Nanobody swaps against an SLT domain protein

The target is a transglycosylase SLT domain-containing protein from the Telluria group of bacteria, or possibly one domain of it.

Target sequence: MPRQCFDDAGKRFVLPRPDILRALAQQESSGACIARHPVNSNGTYDIGCMGINSSWLPTLHRQFGITEQDLLEPCTNVHVGAWIFAKNLRRFGDTWQAVGAYNAASESKRMEYAWKIYRHLNAAR

Starting binder, a 118-residue nanobody: QVQLVETGGGLVQPGGSLKLSCAASGSISSMNIVGWYRQAPGKQRELVATMYLNGSFYSEDSVKGRFTISRDNAKNTVYLQMNSLKPEDTAVYYCNALRLRRRAADYWGQGTQVTVSS

Predicted structure:
């Protein structure tokens, strides 16, 4: 995964932390960028470096004209992940809730996820 | 490699209008997202307006109803119509285009100055 993809996406989407996308990718794929992650309990699956959930596919096709195949390209995957995170920032502000919402719908699960991201940010130090 | 060049900036009085143009050296029809950003002195760059491939668009709350993004694929040009301009709209305005297919690529213009003052 080239560092340039994360930097470009962070600049494009005006993200508040330069390392947040790398931390999300570390949590979602351990940097391995596998095509499909194991199926979730609700029958969906996550795709690529940023763990893009398959429930996004209809929206991504409608708005961007892109498919699951396009998400296999790592830099495309990172940009889509950044786009999702930017939507969370608009919804929750620059808060740990916005970070947690990348993975979870409920406030308590968001904070659990946010704590995992916090650990990744500190471990990279 | 696509180059983006912004034009149409300048000095305008409050309440006035300007139309910014962003000419691309290559096709913009394949660009999944196009957008306008601005940066005022001493501030961080902020999103102004964005348009997706399907023609849907989003404008930041501070400019909603006043600024309109559009694109002309035949002319490889993106536009920003700015109406009811206010002094707080004073900034350098940047054009951006993002291709998501094959290998993702971001393209940025050099910017055009917009100054709104009496």
């Amino acid at each position: 995964m080239p560092r340039q993809c994360f930097d470009d996406a962070g600049k494009r989407f005006v993200l508040p932390r330069p390392d947040i996308l790398r931390a999300l990718a570390q949590q979602e794929s351990s940097g391995a960028c596998i095509a499909r992650h194991p199926v979730n309990s609700n029958g969906t699956y996550d795709i690529g470096c940023m763990g893009i959930n398959s429930s996004w596919l209809p929206t991504l096709h409608r708005q961007f004209g892109i498919t699951e195949q396009d998400l296999l390209e790592p830099c495309t995957n990172v940009h889509v992940g950044a786009w999702i995170f930017a939507k969370n920032l608009r919804r929750f502000g620059d808060t740990w809730q916005a970070v947690g919402a990348y993975n979870a719908a409920s406030e308590s699960k968001r904070m659990e996820y946010a704590w995992k991201i916090y650990r990744h940010l500190n471990a990279a130090r | 490699q696509v180059q983006l060049v912004e034009t149409g900036g300048g000095l305008v009085q409050p309440g006035g209008s300007l139309k910014l143009s962003c000419a691309a050296s290559g096709s913009i029809s394949s660009m999944n997202i196009v957008g306008w950003y601005r940066q005022a002195p001493g501030k961080q760059r902020e999103l102004v307006a964005t348009m997706y491939l399907n023609g849907s668009f989003y404008s930041e709350d501070s400019v909603k109803g006043r600024f309109t993004i559009s694109r002309d694929n035949a002319k490889n040009t993106v536009y920003l119509q700015m109406n009811s301009l206010k002094p707080e709209d004073t900034a350098v305005y940047y054009c951006n285009a993002l291709r998501l297919r094959r290998r993702a690529a971001d393209y940025w213009g050099q910017g055009t100055q917009v100054t709104v003052s009496s």

The site is mostly helical, including target Lys11 to Phe13, Arg62 to Phe64, Cys75, Thr76, His79 and Trp83, along with loop residues such as Gly65 and Ile66. Numbering runs sequentially along each chain, not by an antibody scheme.

All structures and binding outcomes here are computed, not measured. Each mutant is built from and compared with the working design, the best so far. Swapped residues always belong to the binder, whose recognition loops are CDR1, CDR2 and CDR3.

1. Problem: Ala104 in CDR3 rests against target Cys75 and Thr76. Is this binder improved by p.Ala104Leu? Solution: It appears not; predicted binding worsens sharply. The mutant cannot be reliably placed on the target, perhaps because leucine reaches too far for this spot. Alanine stays.

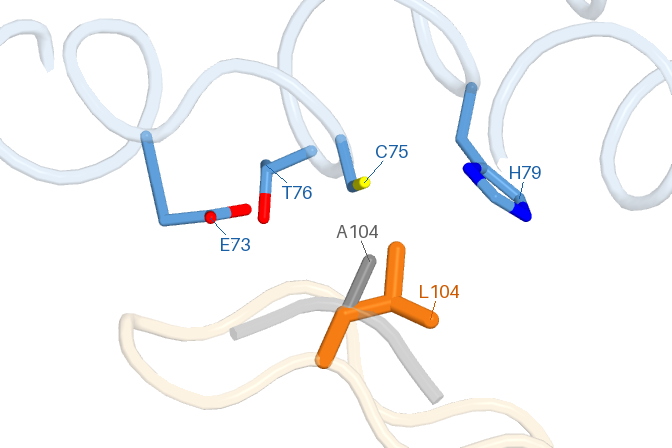
The p.Ala104Leu swap, old side chain gray and new orange, with target Glu73, Cys75, Thr76 and His79 in blue. Throughout, dashed lines are the polar contacts of just the one model drawn; the discussion ignores those that don't recur across predictions.

2. Problem: Arg102 in CDR3 only grazes target Glu73 and Thr76. Is binding diminished in the p.Arg102Gly mutant? Solution: No, it is predicted to be about the same. The glycine backbone hydrogen-bonds to target Thr76, and the arginine side chain seems dispensable. The swap is not kept.

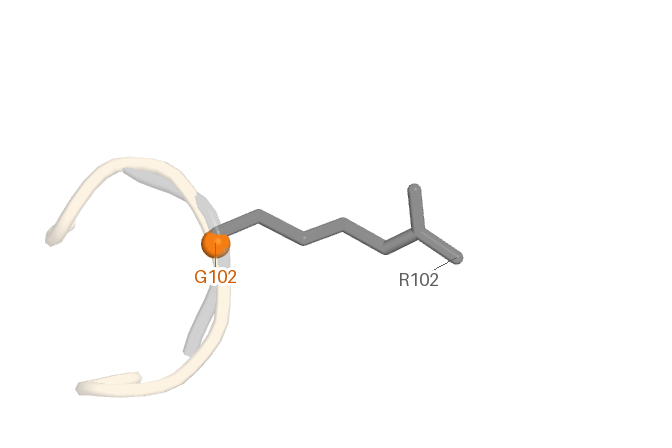
The p.Arg102Gly swap, with no target residue near enough to draw.

3. Problem: Leu98 in CDR3 lies against target His79. Does binding get worse or better with p.Leu98Met? Solution: Worse, according to the prediction. Methionine touches target Arg12 and His79, but binder Leu100 stops packing against target Thr76, and binder Arg101 loses its hydrogen bond to the target's Gly65 backbone. The longer chain may displace the loop, and leucine stays.

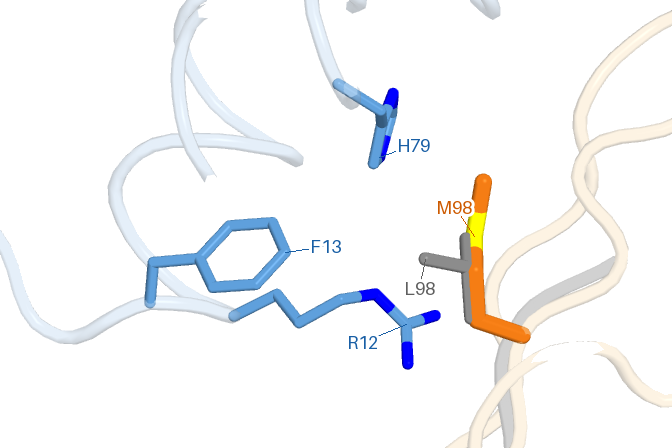
The p.Leu98Met swap beside target Arg12, Phe13 and His79.

4. Problem: In CDR2, Thr50 brushes target Arg12, while Leu53 contacts target Phe64 and shares a backbone hydrogen bond with target Gln63. Do p.Thr50Ser and p.Leu53Glu together weaken or strengthen the grip? Solution: They are predicted to weaken it greatly, and both are discarded. No dependable bound arrangement emerges. A charge beside the target's phenyl ring may be costly, though neither swap is tested alone.

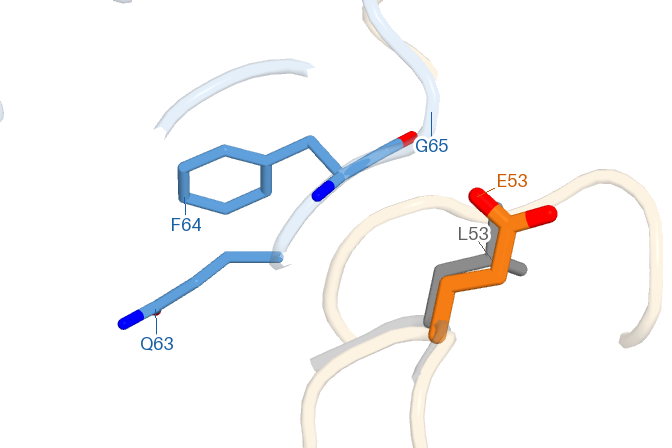
The p.Leu53Glu swap beside target Gln63, Phe64 and Gly65.

5. Problem: Asn32 in CDR1 leans on target Phe64 and hydrogen-bonds to its backbone; binder Thr50 skims target Arg12. If I introduce p.Asn32Asp and p.Thr50Asn, does binding go down? Solution: Yes, predicted binding drops steeply, leaving the binder's placement uncertain. Aspartate lacks the amide donor that a backbone carbonyl would need, but either swap could be responsible. Neither is kept.

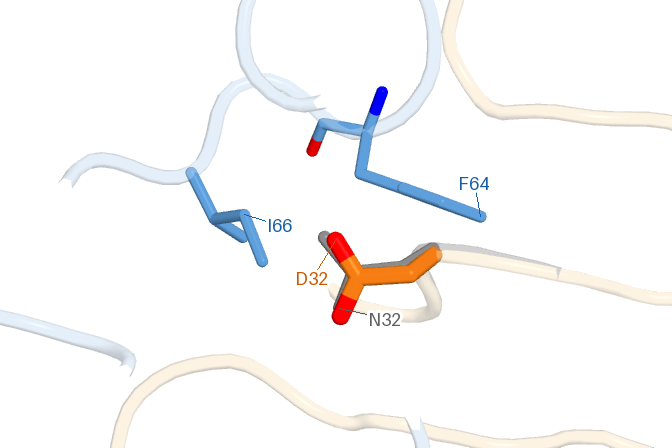
The p.Asn32Asp swap, overlaid on the earlier design's pose, with target Phe64 and Ile66.

6. Problem: Tyr52 in CDR2 sits against target Gln63 and Phe64 and hydrogen-bonds to target Trp83. Is this binder improved by p.Tyr52Arg? Solution: It appears not; modelled binding is far worse, with no credible complex. This aromatic patch probably suits a rigid ring better than a flexible, charged chain. Tyrosine stays.

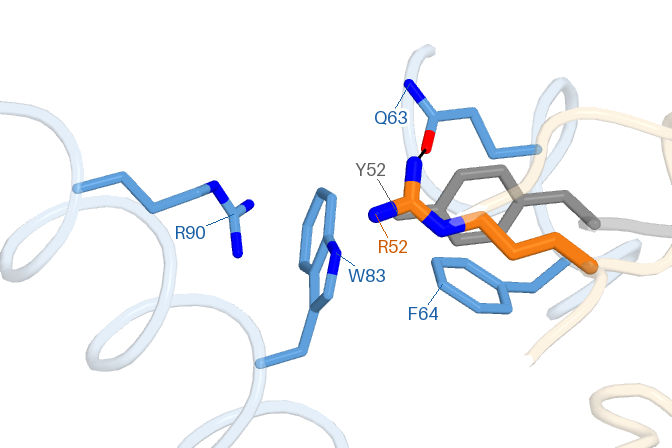
The p.Tyr52Arg swap among target Gln63, Phe64, Trp83 and Arg90.

7. Problem: Ser56 in CDR2 just reaches target Gln63. Asp106 in CDR3 contacts target Arg12 and hydrogen-bonds to target His79, near the like charge of target Asp8. Is binding diminished in the mutant carrying p.Ser56Asp and p.Asp106Thr? Solution: No; predicted binding is enhanced, and this becomes the working design. Asp56 forms a salt bridge with target Arg62 and a hydrogen bond to target Gln63, while binder Glu60 pairs with target Arg90. Thr106 only grazes target Arg12. Added attraction, relieved repulsion or both could explain the gain.

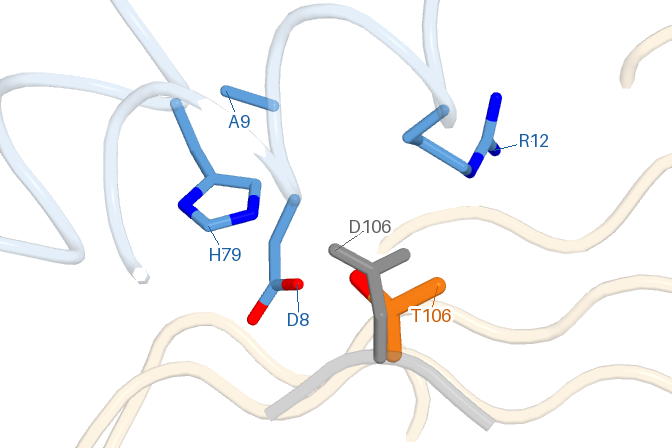
The p.Asp106Thr swap with target Asp8, Ala9, Arg12 and His79.

8. Problem: Asn54 in CDR2 nestles against target Arg62 and Gln63, hydrogen-bonding to their backbones. Does binding get worse or better with p.Asn54Asp? Solution: Worse is the expectation. Aspartate keeps the packing but loses those hydrogen bonds, and the salt bridges of binder Asp56 and Glu60 disappear. Despite the nearby arginine, this position seems to need a hydrogen-bond donor. Asparagine stays.

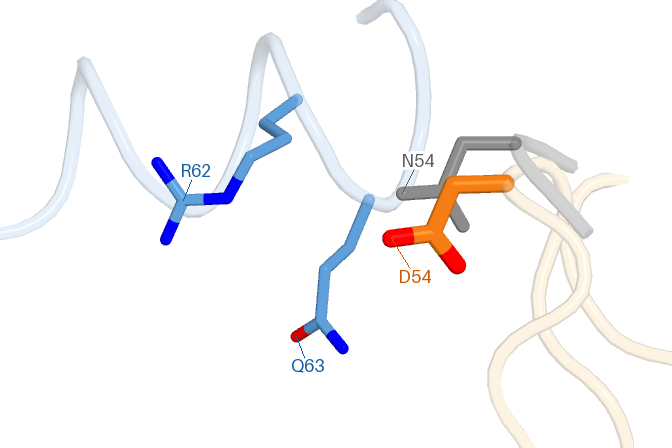
The p.Asn54Asp swap beside target Arg62 and Gln63.

9. Problem: Asn96 in CDR3 touches and hydrogen-bonds to target Arg12. Does p.Asn96Trp weaken or strengthen the grip? Solution: It severely weakens the computed grip and is dropped. No trustworthy fit is found, plausibly because a larger side chain crowds the space that holds the target's arginine.

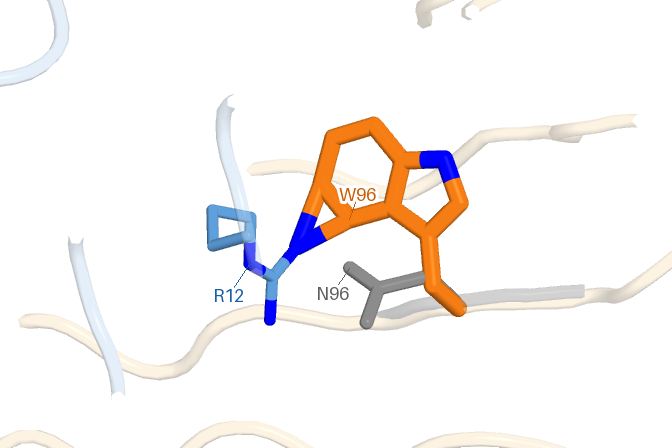
The p.Asn96Trp swap next to target Arg12.

10. Problem: Leu100 in CDR3 tucks among target Phe64, Ile66, Thr76 and His79, its backbone hydrogen-bonded to that threonine. If I introduce p.Leu100Arg, does binding go down? Solution: Yes, predicted binding falls a long way, and the mutant has no convincing position. Burying a long, charged chain in a largely nonpolar hollow is probably costly. Leucine stays.

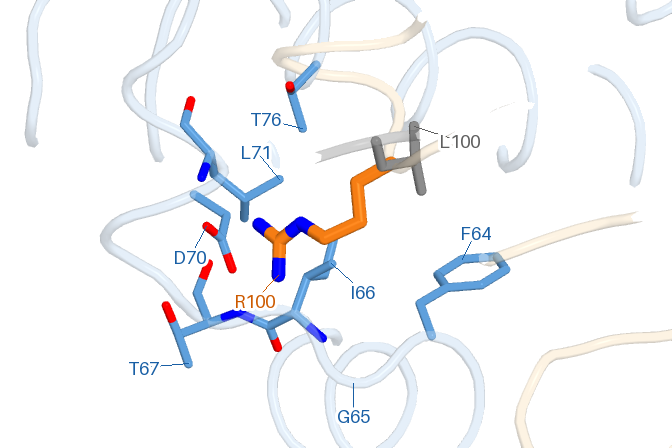
The p.Leu100Arg swap, overlaid on the earlier design's pose, with target residues including Phe64, Ile66, Asp70 and Thr76.

11. Problem: Binder Leu98 now contacts target Phe13 and His79, while Leu100 sits among target Phe64, Ile66, Thr76 and His79. Is this binder improved by p.Leu98Ile with p.Leu100Val? Solution: It appears not; predicted binding worsens greatly, with no reliable complex. Both replacements are hydrophobic but branch closer to the backbone, so shape probably matters at one or both positions. Neither is kept.

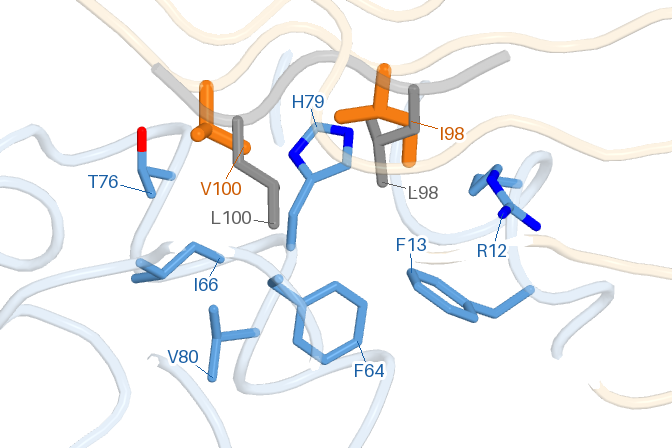
The p.Leu98Ile and p.Leu100Val swaps with target residues including Phe13, Phe64, Ile66 and His79.

12. Problem: Binder Asn96 touches and hydrogen-bonds to target Arg12, and Arg103 in CDR3 skims target Glu73. Is binding diminished in the mutant carrying p.Asn96Gln and p.Arg103Ser? Solution: Yes, greatly diminished in the prediction, so both are dropped. The new residues keep those contacts, but framework Trp108 parts from target Lys11 and Arg12, and binder Glu60 from target Arg90. Glutamine's extra length may shift the binder, though the lost arginine charge could also matter.

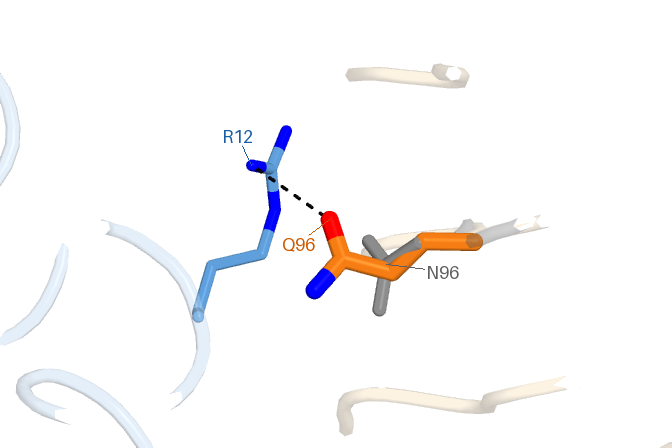
The p.Asn96Gln swap next to target Arg12.

13. Problem: Binder Tyr52 lies against target Gln63, Phe64 and Trp83, hydrogen-bonding to the last; binder Arg103 brushes target Glu73. Does binding get worse or better with p.Tyr52Arg and p.Arg103Leu? Solution: Far worse, as modelled, with no secure placement. Losing the ring probably suffices, as mutant 6 suggests, so the leucine's effect remains unknown. Neither swap is kept.

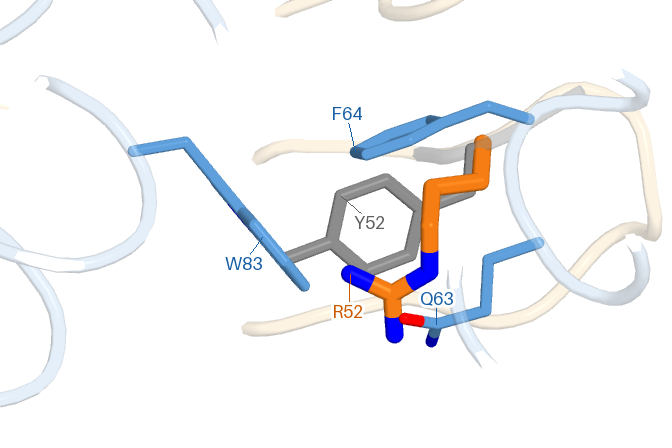
The p.Tyr52Arg swap, overlaid on the earlier design's pose, with target Gln63, Phe64 and Trp83.

14. Problem: Binder Ala104 now rests against target Cys75 and His79. Does p.Ala104Val weaken or strengthen the grip? Solution: It strengthens the predicted grip, giving a new working design. Valine reaches target Thr76 as well. Binder Arg101 trades its hydrogen bond to target Gly65 for contact with target Ile66, while binder Leu100 and Trp108 stop packing against target Thr76 and Lys11, respectively. Compact valine seems to fill a space that leucine overruns.

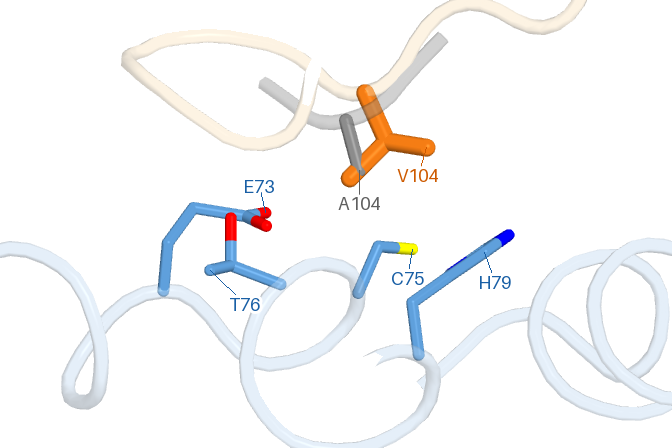
The p.Ala104Val swap with target Glu73, Cys75, Thr76 and His79.

15. Problem: Binder Thr106 now leans on target Arg12. If I introduce p.Thr106Asp, does binding go down? Solution: No, predicted binding holds steady, and threonine stays. Aspartate forms a salt bridge with target Arg12, but binder Leu100 leaves target Phe64, and binder Tyr58 exchanges its hydrogen bond to target Gln63 for contact with target Arg90. These shifts may cancel. The neutral reversal suggests that Asp56 supplies most of the gain in mutant 7.

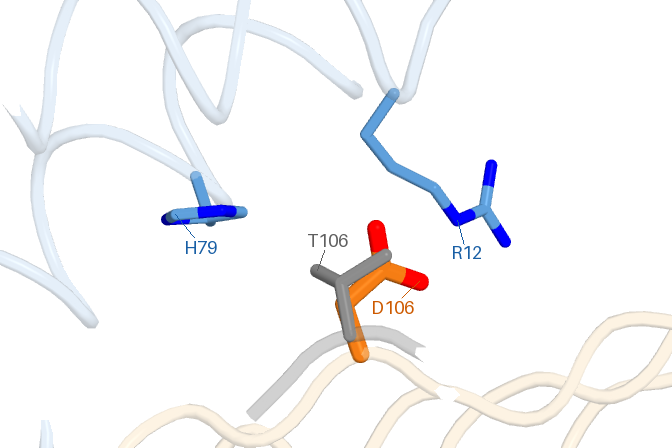
The p.Thr106Asp swap beside target Arg12 and His79.

16. Problem: Binder Tyr52 still meets target Gln63, Phe64 and Trp83, hydrogen-bonding to the tryptophan. Is this binder improved by p.Tyr52Ile? Solution: It appears not; computed binding worsens drastically, and no plausible bound geometry stands out. Hydrophobicity alone seems insufficient without tyrosine's reach, ring or hydroxyl. The swap is discarded.

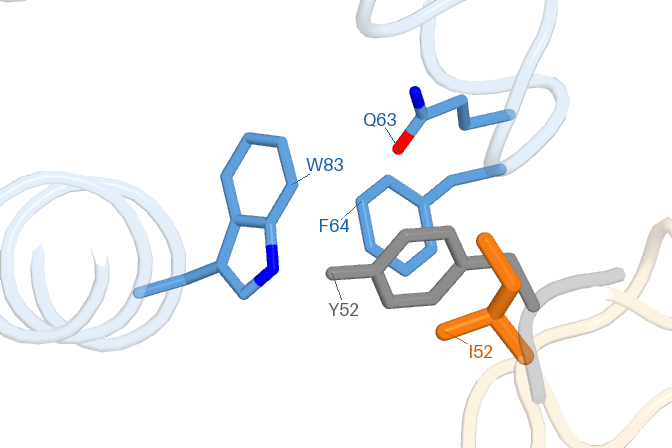
The p.Tyr52Ile swap among target Gln63, Phe64 and Trp83.

17. Problem: Binder Val104 contacts target Cys75, Thr76 and His79. Is binding diminished in the p.Val104His mutant? Solution: Yes, predicted binding is heavily diminished. Histidine hydrogen-bonds to target His79 but loses target Thr76. Among other shifts, binder Leu98 leaves target Arg12 and Phe13, and binder Arg45 approaches the like charge of target Lys11. The ring is probably too bulky, and valine stays.

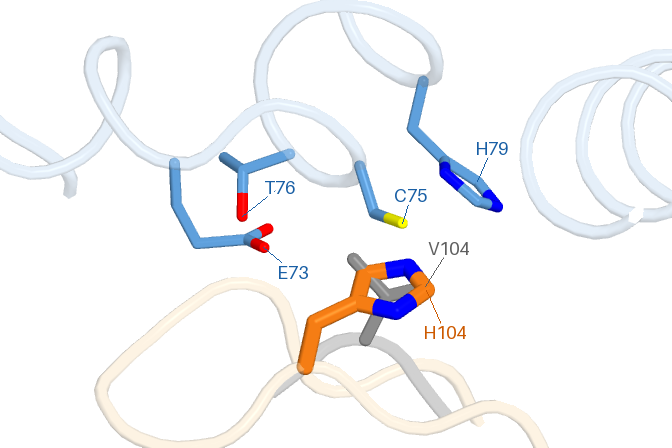
The p.Val104His swap with target Glu73, Cys75, Thr76 and His79.

The best design carries p.Ser56Asp, p.Ala104Val and p.Asp106Thr. It is predicted to bind far better than the starting nanobody, with moderate confidence in the modelled interface.

Final sequence: QVQLVETGGGLVQPGGSLKLSCAASGSISSMNIVGWYRQAPGKQRELVATMYLNGDFYSEDSVKGRFTISRDNAKNTVYLQMNSLKPEDTAVYYCNALRLRRRVATYWGQGTQVTVSS

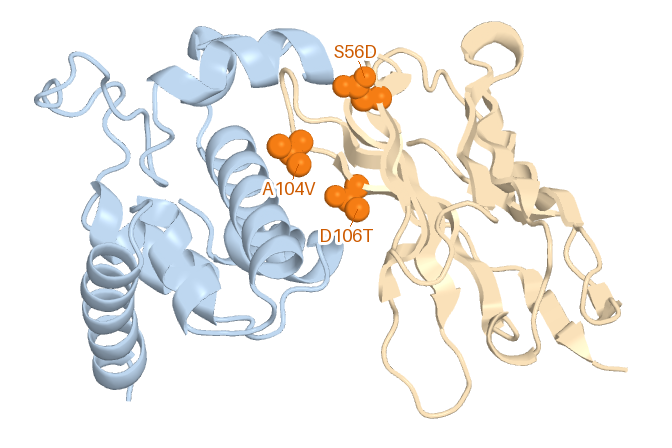
The final complex, target pale blue and binder pale orange, with side chains that differ from the start as orange spheres.

The predictions favor a binder that surrounds target Phe64 and its neighbors with closely fitting side chains: tyrosine at binder position 52, leucines at 98 and 100, and valine at 104. Around these, they favor a neutral amide at binder 54 for the target's backbone, aspartate at 56 facing target Arg62, and a short amide at 96 for target Arg12, which framework Tyr37 and Trp108 also contact. Binder Asn32 and Leu53 look worth keeping, although they are changed only in paired swaps. Positions 102 and 106 tolerate the alternatives tried.

The predictions disfavor arginine at binder 52 or 100, isoleucine at 52, aspartate at 54, methionine at 98, and further bulk at 96 or 104. A new hydrogen bond or salt bridge is not expected to help reliably if the surrounding packing is lost.